Target, the U6 snRNA-associated Sm-like protein LSm6: MSTNGESPAPEGAGDSRDPSGFLSEIIGAPVTVKLNSGIVYKGDLQSVDGYMNIALERCKEVAEGRVIRNWGDAFVRGNNVTYISADNA

Starting antibody Fv: VH: DVQLQESGPGLVKPSQSLSLTCTVTGYSIASGHWLNWIRQFPGNKLEWMGYIYNERLTNYNPSLKSRISITRDTSKNQFFLQLNSVTTEDTATYYCAIEMGSTDYWGQGTLVTVSA VL: DIVLTQSPTIMSVSPGEKVTLTCSASSSVNSKTFYWYQQKPGSSPKVWIYSTSKLASGVPARFSGSGSGTSYSLTISSMEAEDAASYFCLQDGATQMTFGGGTKLELK

Here is the predicted structure of the unmutated complex.
């Protein structure tokens, strides 16, 4: 069963999870965040709140295979996020 | 815990290439962390040389960009520095380092001397 | 290319005295990506203060950092013997990181 969405589904074994539960599990991990605007950030996930707002450390903005800006500690509003993924292998 | 160790030849002749290995233990570098090389010259001046995040995302000090390459081998948990066309001014202690959250982890450094 | 200048190169301080180390930049730098490193002889540098004013894990509370734009400082409220070390500032820009030349802090 695919669990990529927030919708509950009558699938087989396994827990349904909302996106905030996933983010809570990866606190401290390197992540990629893509915004609705197309901006890409890479940084270490510091925290997430109940509105899906995200704090990153060592946050760098990446475009065209290059770091184009260093943000350091950065705050990303949840409503601007297209996706977030863990960069852990 | 996370540990880094530099290895490679301590003596390199001018005009040749310097190649160093950083071996990482206690952490998998397959994660997307910033894997850096830094050097410290006689007289203690520090210079950042560059980093690799993964095979498609590297960043080099502009002063070295024509001579430097940083690569990694995740199966060995190692990353590498190559500096081409060295001169005696490249004599320094070379450090590898990983940026991680609010801190970083450094190796103990390896001295490389460039002389005829 | 941003040059970070630290003065003095060597500072001798008695136990218990307040210490202020300074770092000036040739142009404005991002305070969120401004760091101080401590290095003791025979050891590699360690992050001491990050984001201008935040103490790295394990750094004693007698340390503090401040600054913005082109002017930054590291302060020790009361010098202790273990604080004798070299201190380097660093700025992390998009194209390169730049270190200051360092200040060697000695116990008098």
């Amino acid at each position: 069963m695919s669990t990529n969405g927030e919708s509950p589904a009558p699938e087989g074994a396994g827990d349904s999870r909302d996106p905030s539960g996933f983010l809570s599990e990866i606190i401290g991990a390197p992540v990629t965040v893509k915004l609705n605007s197309g901006i890409v950030y890479k940084g270490d996930l510091q925290s997430v709140d109940g509105y899906m707002n995200i704090a990153l450390e060592r946050c760098k903005e990446v475009a065209e295979g290059r770091v184009i800006r260093n943000w350091g500690d950065a705050f990303v509003r949840g409503n601007n996020v297209t996706y977030i993924s863990a960069d852990n292998a | 815990d996370v540990q880094l160790q530099e290895s490679g030849p301590g003596l390199v002749k001018p005009s040749q290439s310097l190649s160093l290995t950083c071996t990482v233990t206690g952490y998998s570098i397959a994660s997307g962390h910033w894997l850096n090389w830094i050097r410290q010259f006689p007289g203690n001046k520090l210079e950042w040389m560059g980093y690799i995040y993964n095979e498609r995302l590297t960043n080099y000090n502009p002063s070295l960009k024509s001579r430097i390459s940083i690569t990694r081998d995740t199966s060995k948990n190692q990353f590498f520095l190559q500096l081409n066309s060295v001169t005696t001014e490249d004599t320094a202690t070379y450090y590898c380092a990983i940026e991680m959250g609010s801190t970083d982890y450094w190796g103990q450094g390896t001295l490389v001397t460039v002389s005829a | 290319d941003i040059v970070l200048t630290q003065s003095p190169t060597i500072m001798s301080v008695s136990p218990g005295e307040k210490v202020t180390l300074t770092c000036s930049a040739s142009s404005s730098v991002n305070s969120k990506t401004f760091y101080w490193y401590q290095q003791k002889p025979g050891s590699s540098p360690k992050v001491w203060i990050y984001s201008t004013s935040k103490l790295a894990s394990g750094v004693p509370a007698r340390f503090s950092g401040s600054g913005s734009g082109t002017s930054y400082s590291l302060t020790i409220s009361s010098m202790e013997a273990e604080d004798a070390a070299s201190y380097f500032c660093l700025q992390d820009g998009a194209t390169q990181m730049t270190f200051g030349g360092g200040t060697k802090l000695e116990l008098k």

The site lay mainly on LSm6 strands, around Pro30, Lys42, Asp44 and the stretch from Arg58 to Asp73, and included the C-terminal tail. Antibody residues carry H: or L: for the heavy or light chain, and target residues have no prefix. Numbering is sequential along each chain. All structures and binding effects were computed, and none was measured experimentally. Each mutant was made from, and compared with, the best design so far, called the reference.

The first mutant changed H:Glu99 to Asp in CDR-H3, where the glutamate formed salt bridges with Arg58 and Lys60. It was predicted to bind better and became the reference. Aspartate kept only the Arg58 bridge. H:Asn59 gained contact with Val67 and a hydrogen bond to its backbone, while H:His33 left Pro30 and H:Gly101 lost its backbone bonds to Asp44 and Arg58. The shorter acid may have let the antibody settle toward Val67.

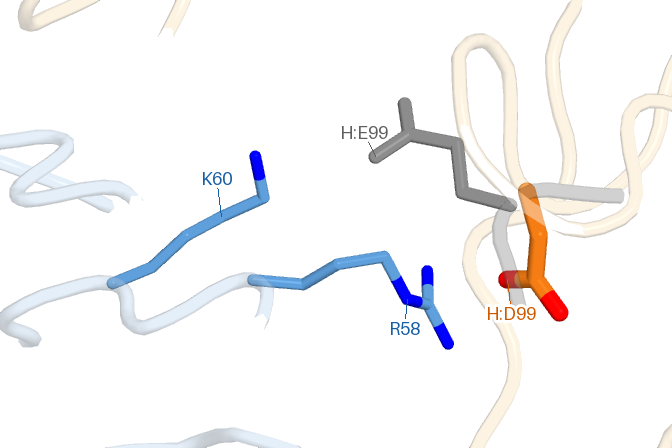
H:Glu99 to Asp near Arg58 and Lys60, with the old side chain in gray, the new one in orange and target residues in blue. In every panel, a dashed line is a polar contact in that particular model; the discussion ignores those that don't recur across predictions.

H:Tyr53 to Arg was paired with L:Asp92 to Ser. The CDR-H2 tyrosine lay against Lys42 and hydrogen-bonded to Asp87, and the CDR-L3 aspartate bridged to Lys60 and hydrogen-bonded to Asn70. Predicted binding was greatly reduced, and the complex could not be modelled reliably. A positive charge beside Lys42 or the missing acid at Lys60 could have been responsible.

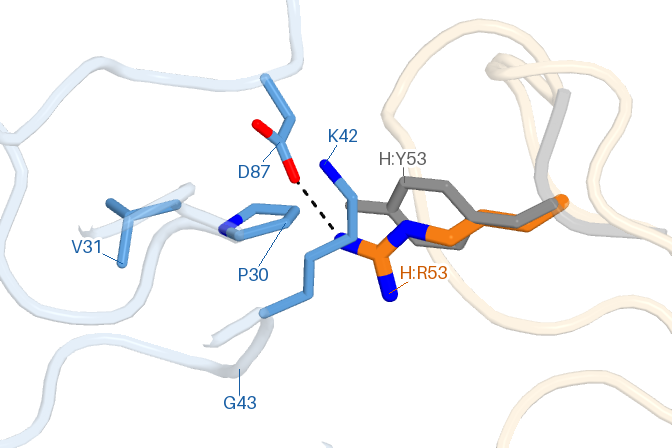
H:Tyr53 to Arg near Pro30, Lys42 and Asp87.

The swap of H:Asp99 to Gly removed the side chain that paired with Arg58. This gave a predicted loss. Glycine hardly reached Arg58, and H:Tyr51 and H:Asn59 both left Val67. New contacts, including a hydrogen bond from H:Ser102 to Glu57, apparently did not make up for the salt bridge and the shift at Val67.

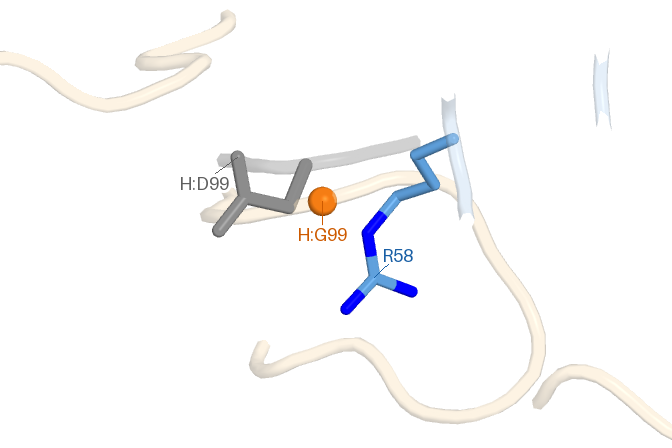
H:Asp99 to Gly beside Arg58.

Another mutant combined H:Gly32 to Ser with H:Leu57 to Ile. The glycine only grazed Pro30 and Asp87, whereas the leucine rested against Lys42, Val62, Gly65 and Arg66. It was predicted to bind far worse, and its placement was uncertain. Isoleucine branches nearer the backbone and may have fitted that patch poorly, or serine may have disturbed CDR-H1.

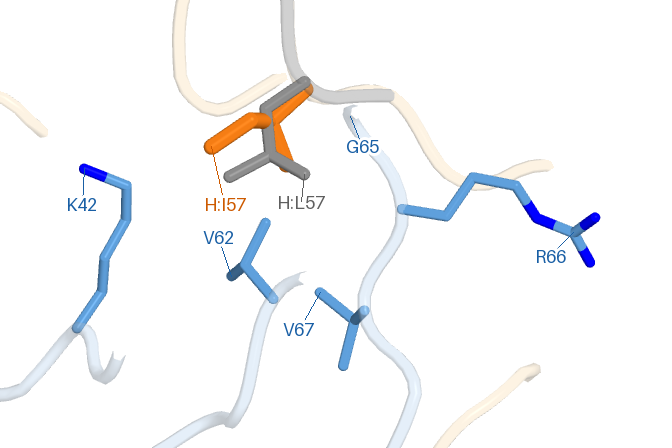
H:Leu57 to Ile among Lys42, Val62, Gly65, Arg66 and Val67.

H:Asp99 to Tyr and L:Asp92 to Glu altered the acids facing Arg58 and Lys60, respectively. Predicted binding was reduced. The glutamate preserved the bonds to Lys60 and Asn70, but the tyrosine lay against Arg58 without a salt bridge, and H:Tyr51 and H:Asn59 again left Val67. The resemblance to the glycine mutant pointed to H:99, although the swaps were not separated.

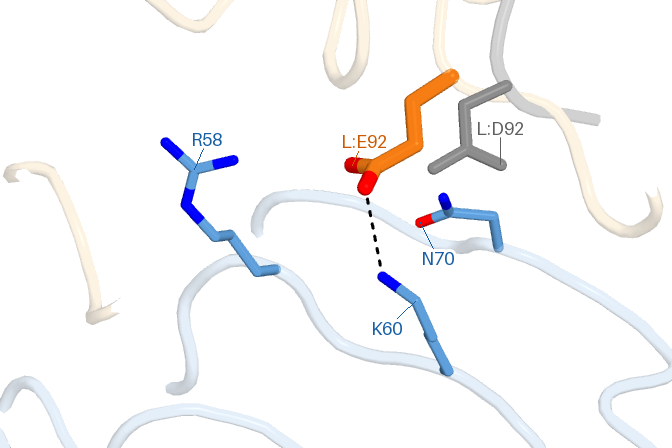
L:Asp92 to Glu near Arg58, Lys60 and Asn70.

H:Arg56 to Lys, at a CDR-H2 position that just brushed Gly65, came with L:Thr33 to Glu, at a CDR-L1 position in contact with Asn70. The result was a large predicted loss, with no dependable model of the complex. Since the lysine conserved a peripheral charge, crowding of Asn70 by the longer, charged glutamate seemed the likelier cause.

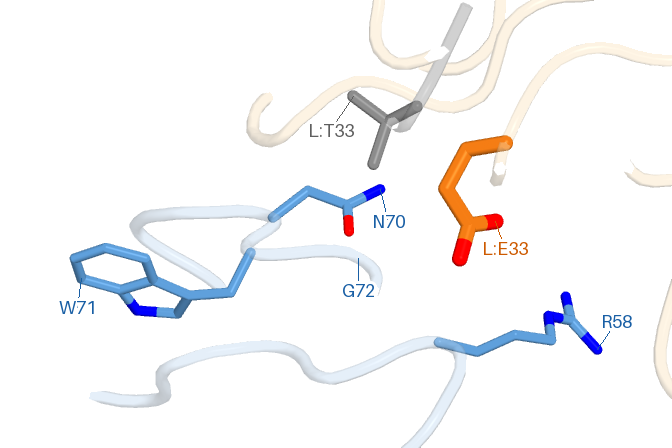
L:Thr33 to Glu near Arg58, Asn70, Trp71 and Gly72.

The next mutant carried H:Leu57 to Tyr and L:Asp92 to Asn, changing the leucine on the Val62 patch and the acid bonded to Lys60 and Asn70. Predicted binding fell sharply, and no trustworthy binding mode emerged. Tyrosine may have been too bulky, and asparagine, though shaped like aspartate, could not form a salt bridge.

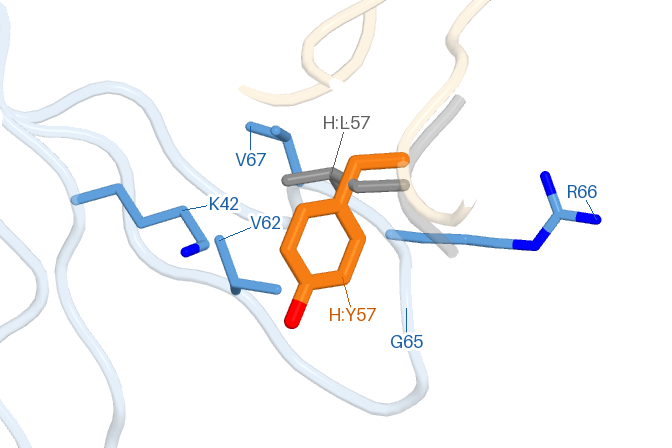
H:Leu57 to Tyr among Lys42, Val62, Gly65, Arg66 and Val67.

H:Trp34 to Phe was combined with H:Asn59 to Arg. The CDR-H1 tryptophan lay against Lys60 and Val67, and the asparagine hydrogen-bonded to the Val67 backbone. This pair was predicted to bind much worse and could not be placed with confidence. Arginine may have broken that bond while bringing positive charge near Arg66, but the contribution of each swap was unresolved.

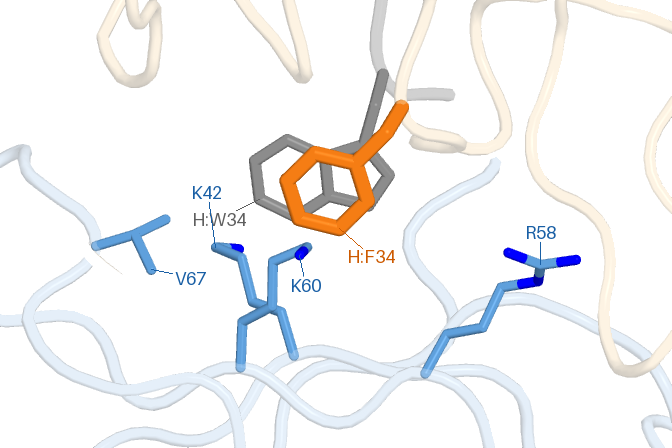
H:Trp34 to Phe near Lys42, Arg58, Lys60 and Val67.

H:Arg56 to Glu, made alone, reversed the charge of a residue that scarcely met Gly65. A predicted gain followed, and this mutant became the reference. Glutamate was just as peripheral, so direct contacts did not explain the result. Longer-range electrostatics might have, since this side of the site included Lys42 and Arg66.

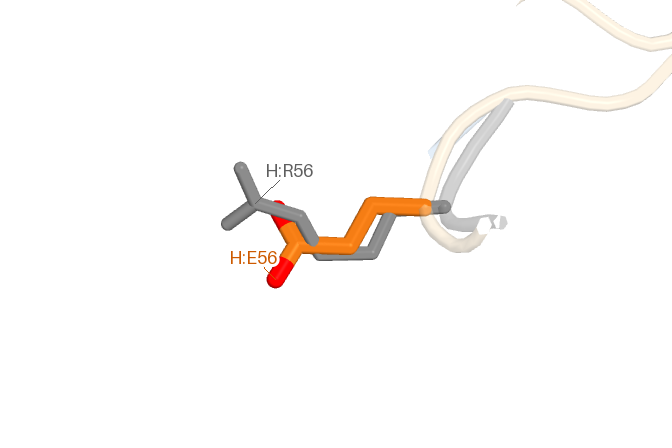
H:Arg56 to Glu, with no target residue close enough to be drawn.

H:Trp34 to Phe was then paired with L:Asp92 to Tyr. In the reference, the tryptophan touched Lys42, Lys60 and Val67, and the aspartate was bonded to Lys60 and Asn70. Predicted binding was severely reduced, leaving the complex poorly defined. Replacing the partner of Lys60 with a large neutral ring was a plausible cause, although the phenylalanine could have contributed.

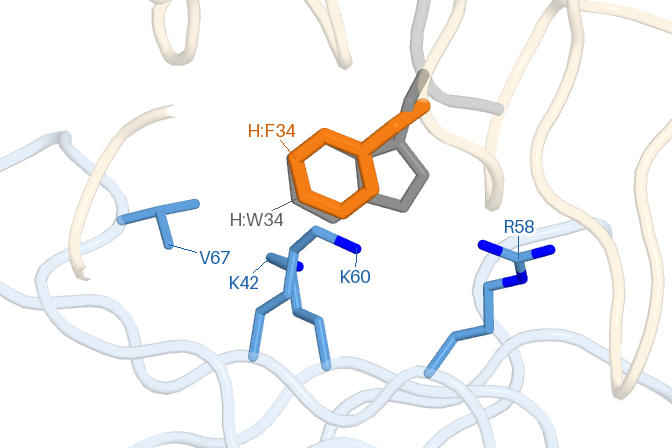
H:Trp34 to Phe beside Lys42, Arg58, Lys60 and Val67.

H:Asp99 to Thr put a small neutral side chain in place of the acid paired with Arg58. The predicted loss was large. Threonine still touched Arg58, and H:Gly101 recovered its backbone bonds, but the salt bridge was gone and CDR-H2 lost contacts with Gly65 and Val67. Together with the other variants here, this suggested that Arg58 favored an acid, preferably a short one.

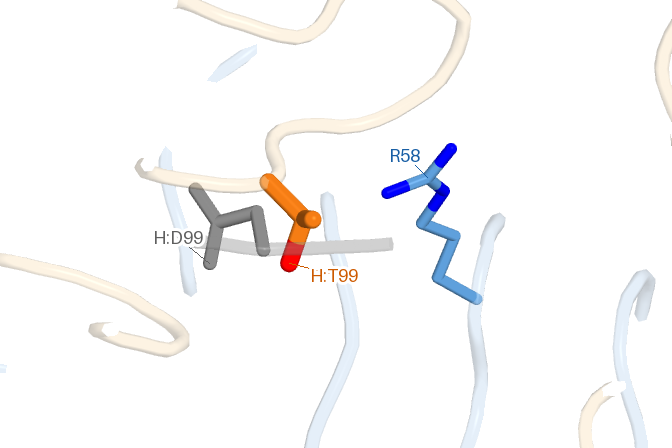
H:Asp99 to Thr beside Arg58.

In CDR-H1, H:Ser31 to Gly accompanied H:His33 to Arg. The serine touched Asn88, and the histidine had no consistent target contact. Predicted binding was improved, making this the reference. Glycine only skimmed the tail, while arginine lay against Pro30 and formed a salt bridge with Asp44, despite approaching the like-charged Arg58. L:Lys54 also gained a bridge to Glu57, and H:Asp99 sat less snugly against Arg58. Pairing with Asp44 was a likely benefit, but neither swap was tested alone.

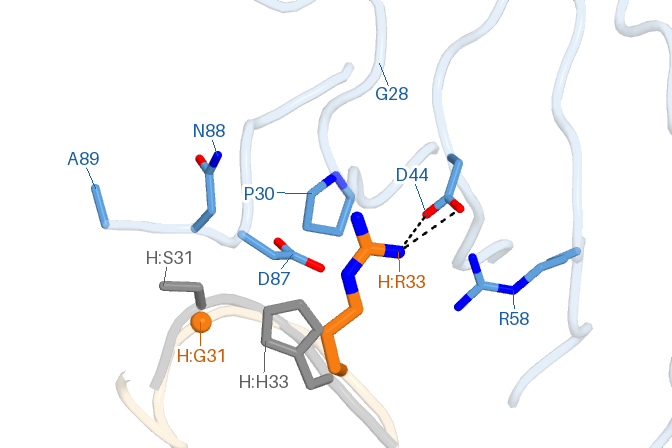
H:Ser31 to Gly and H:His33 to Arg near Pro30, Asp44, Arg58, Asp87 and Asn88.

A light-chain mutant joined L:Lys32 to Ser with L:Asp92 to Tyr. The lysine lay against Gly72 and Asp73, and the aspartate engaged Lys60 and Asn70. It was predicted to bind far worse. Both replacements made only marginal contact, and H:Thr58 lost its backbone bond with Gly65. The swaps had removed complementary charges opposite Asp73 and Lys60, which probably loosened the light chain's hold.

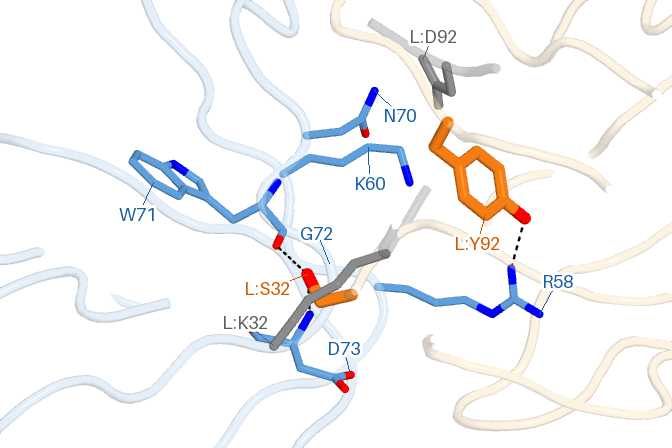
L:Lys32 to Ser and L:Asp92 to Tyr near Lys60, Asn70, Gly72 and Asp73.

H:Trp34 to Phe was also combined with L:Met97 to Lys. The tryptophan touched Lys42, Lys60 and Val67, while the CDR-L3 methionine made no lasting target contact. This mutant gave a predicted gain and became the reference. Phenylalanine retained Lys60 and Val67, and the lysine stayed off the target. L:Thr95 gained contact with Ile68, while a few contacts elsewhere, including the Glu57 bridge, were lost. These changes did not clearly explain the gain. They did suggest that the smaller ring was tolerated, and that its earlier predicted losses owed more to the accompanying swaps.

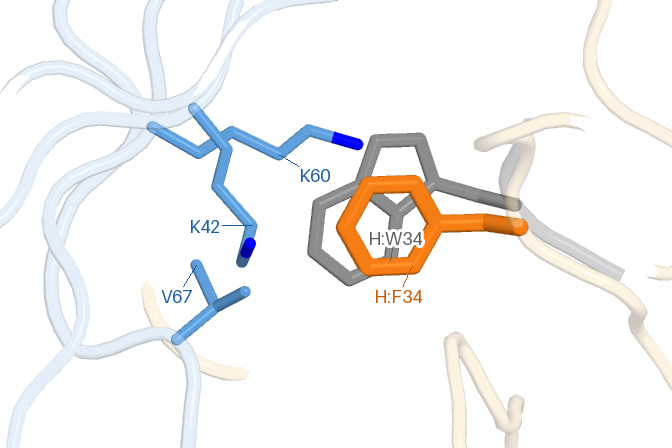
H:Trp34 to Phe near Lys42, Lys60 and Val67.

H:Gly31 to Glu was made together with H:Tyr53 to Leu. The glycine lightly touched Pro30 and the tail, and the tyrosine lay against Lys42 and Asp87, hydrogen-bonding to the latter. Predicted binding was much reduced. Glutamate contacted Asn88 and leucine kept Lys42, but the Asp87 bond disappeared, as did the contacts of H:Leu57 with Arg66 and L:Thr95 with Ile68. Losing the hydroxyl, or adding an acid near Asp87, may have been costly.

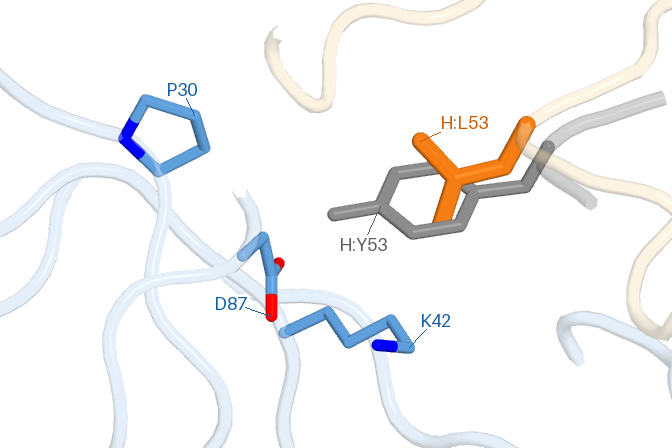
H:Tyr53 to Leu near Pro30, Lys42 and Asp87.

The best design overall carried H:Ser31 to Gly, H:His33 to Arg, H:Trp34 to Phe, H:Arg56 to Glu, H:Glu99 to Asp and L:Met97 to Lys. It was predicted to bind far better than the starting antibody, with a confidently modelled interface.

Final sequence: VH: DVQLQESGPGLVKPSQSLSLTCTVTGYSIAGGRFLNWIRQFPGNKLEWMGYIYNEELTNYNPSLKSRISITRDTSKNQFFLQLNSVTTEDTATYYCAIDMGSTDYWGQGTLVTVSA VL: DIVLTQSPTIMSVSPGEKVTLTCSASSSVNSKTFYWYQQKPGSSPKVWIYSTSKLASGVPARFSGSGSGTSYSLTISSMEAEDAASYFCLQDGATQKTFGGGTKLELK

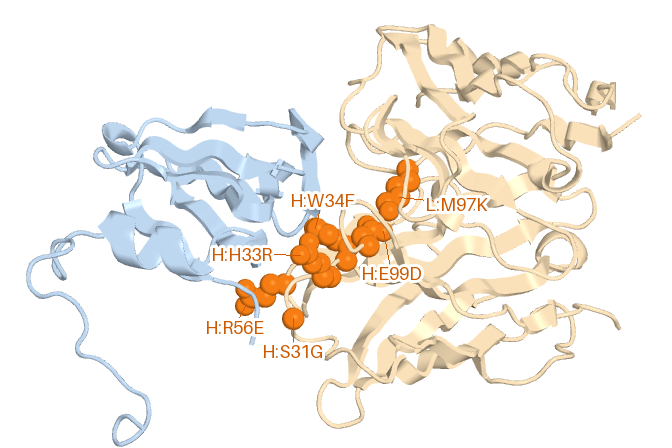
The whole final complex, with LSm6 in pale blue, the antibody in pale orange and side chains that differ from the start as orange spheres.

Overall, the predictions favored matched charges around a closely fitted strand surface. The main pairings were an acid at L:92 for Lys60, arginine at H:33 for Asp44 and lysine at L:32 for Asp73. Single swaps supported glutamate over arginine at H:56 and aspartate at H:99, although the latter's Arg58 bridge was not evident in the final model. The favored surface had an aromatic ring at H:34 against Lys60 and Val67, leucine at H:57 against Val62, tyrosine at H:53 reaching Asp87, asparagine at H:59 bonded to the Val67 backbone and a small threonine at L:33 beside Asn70. The predictions argued against neutral residues at H:99 or L:92 and, more tentatively, against replacing H:Tyr53, H:Leu57, H:Asn59 or L:Thr33. Outside H:99, those cautions rested on paired swaps.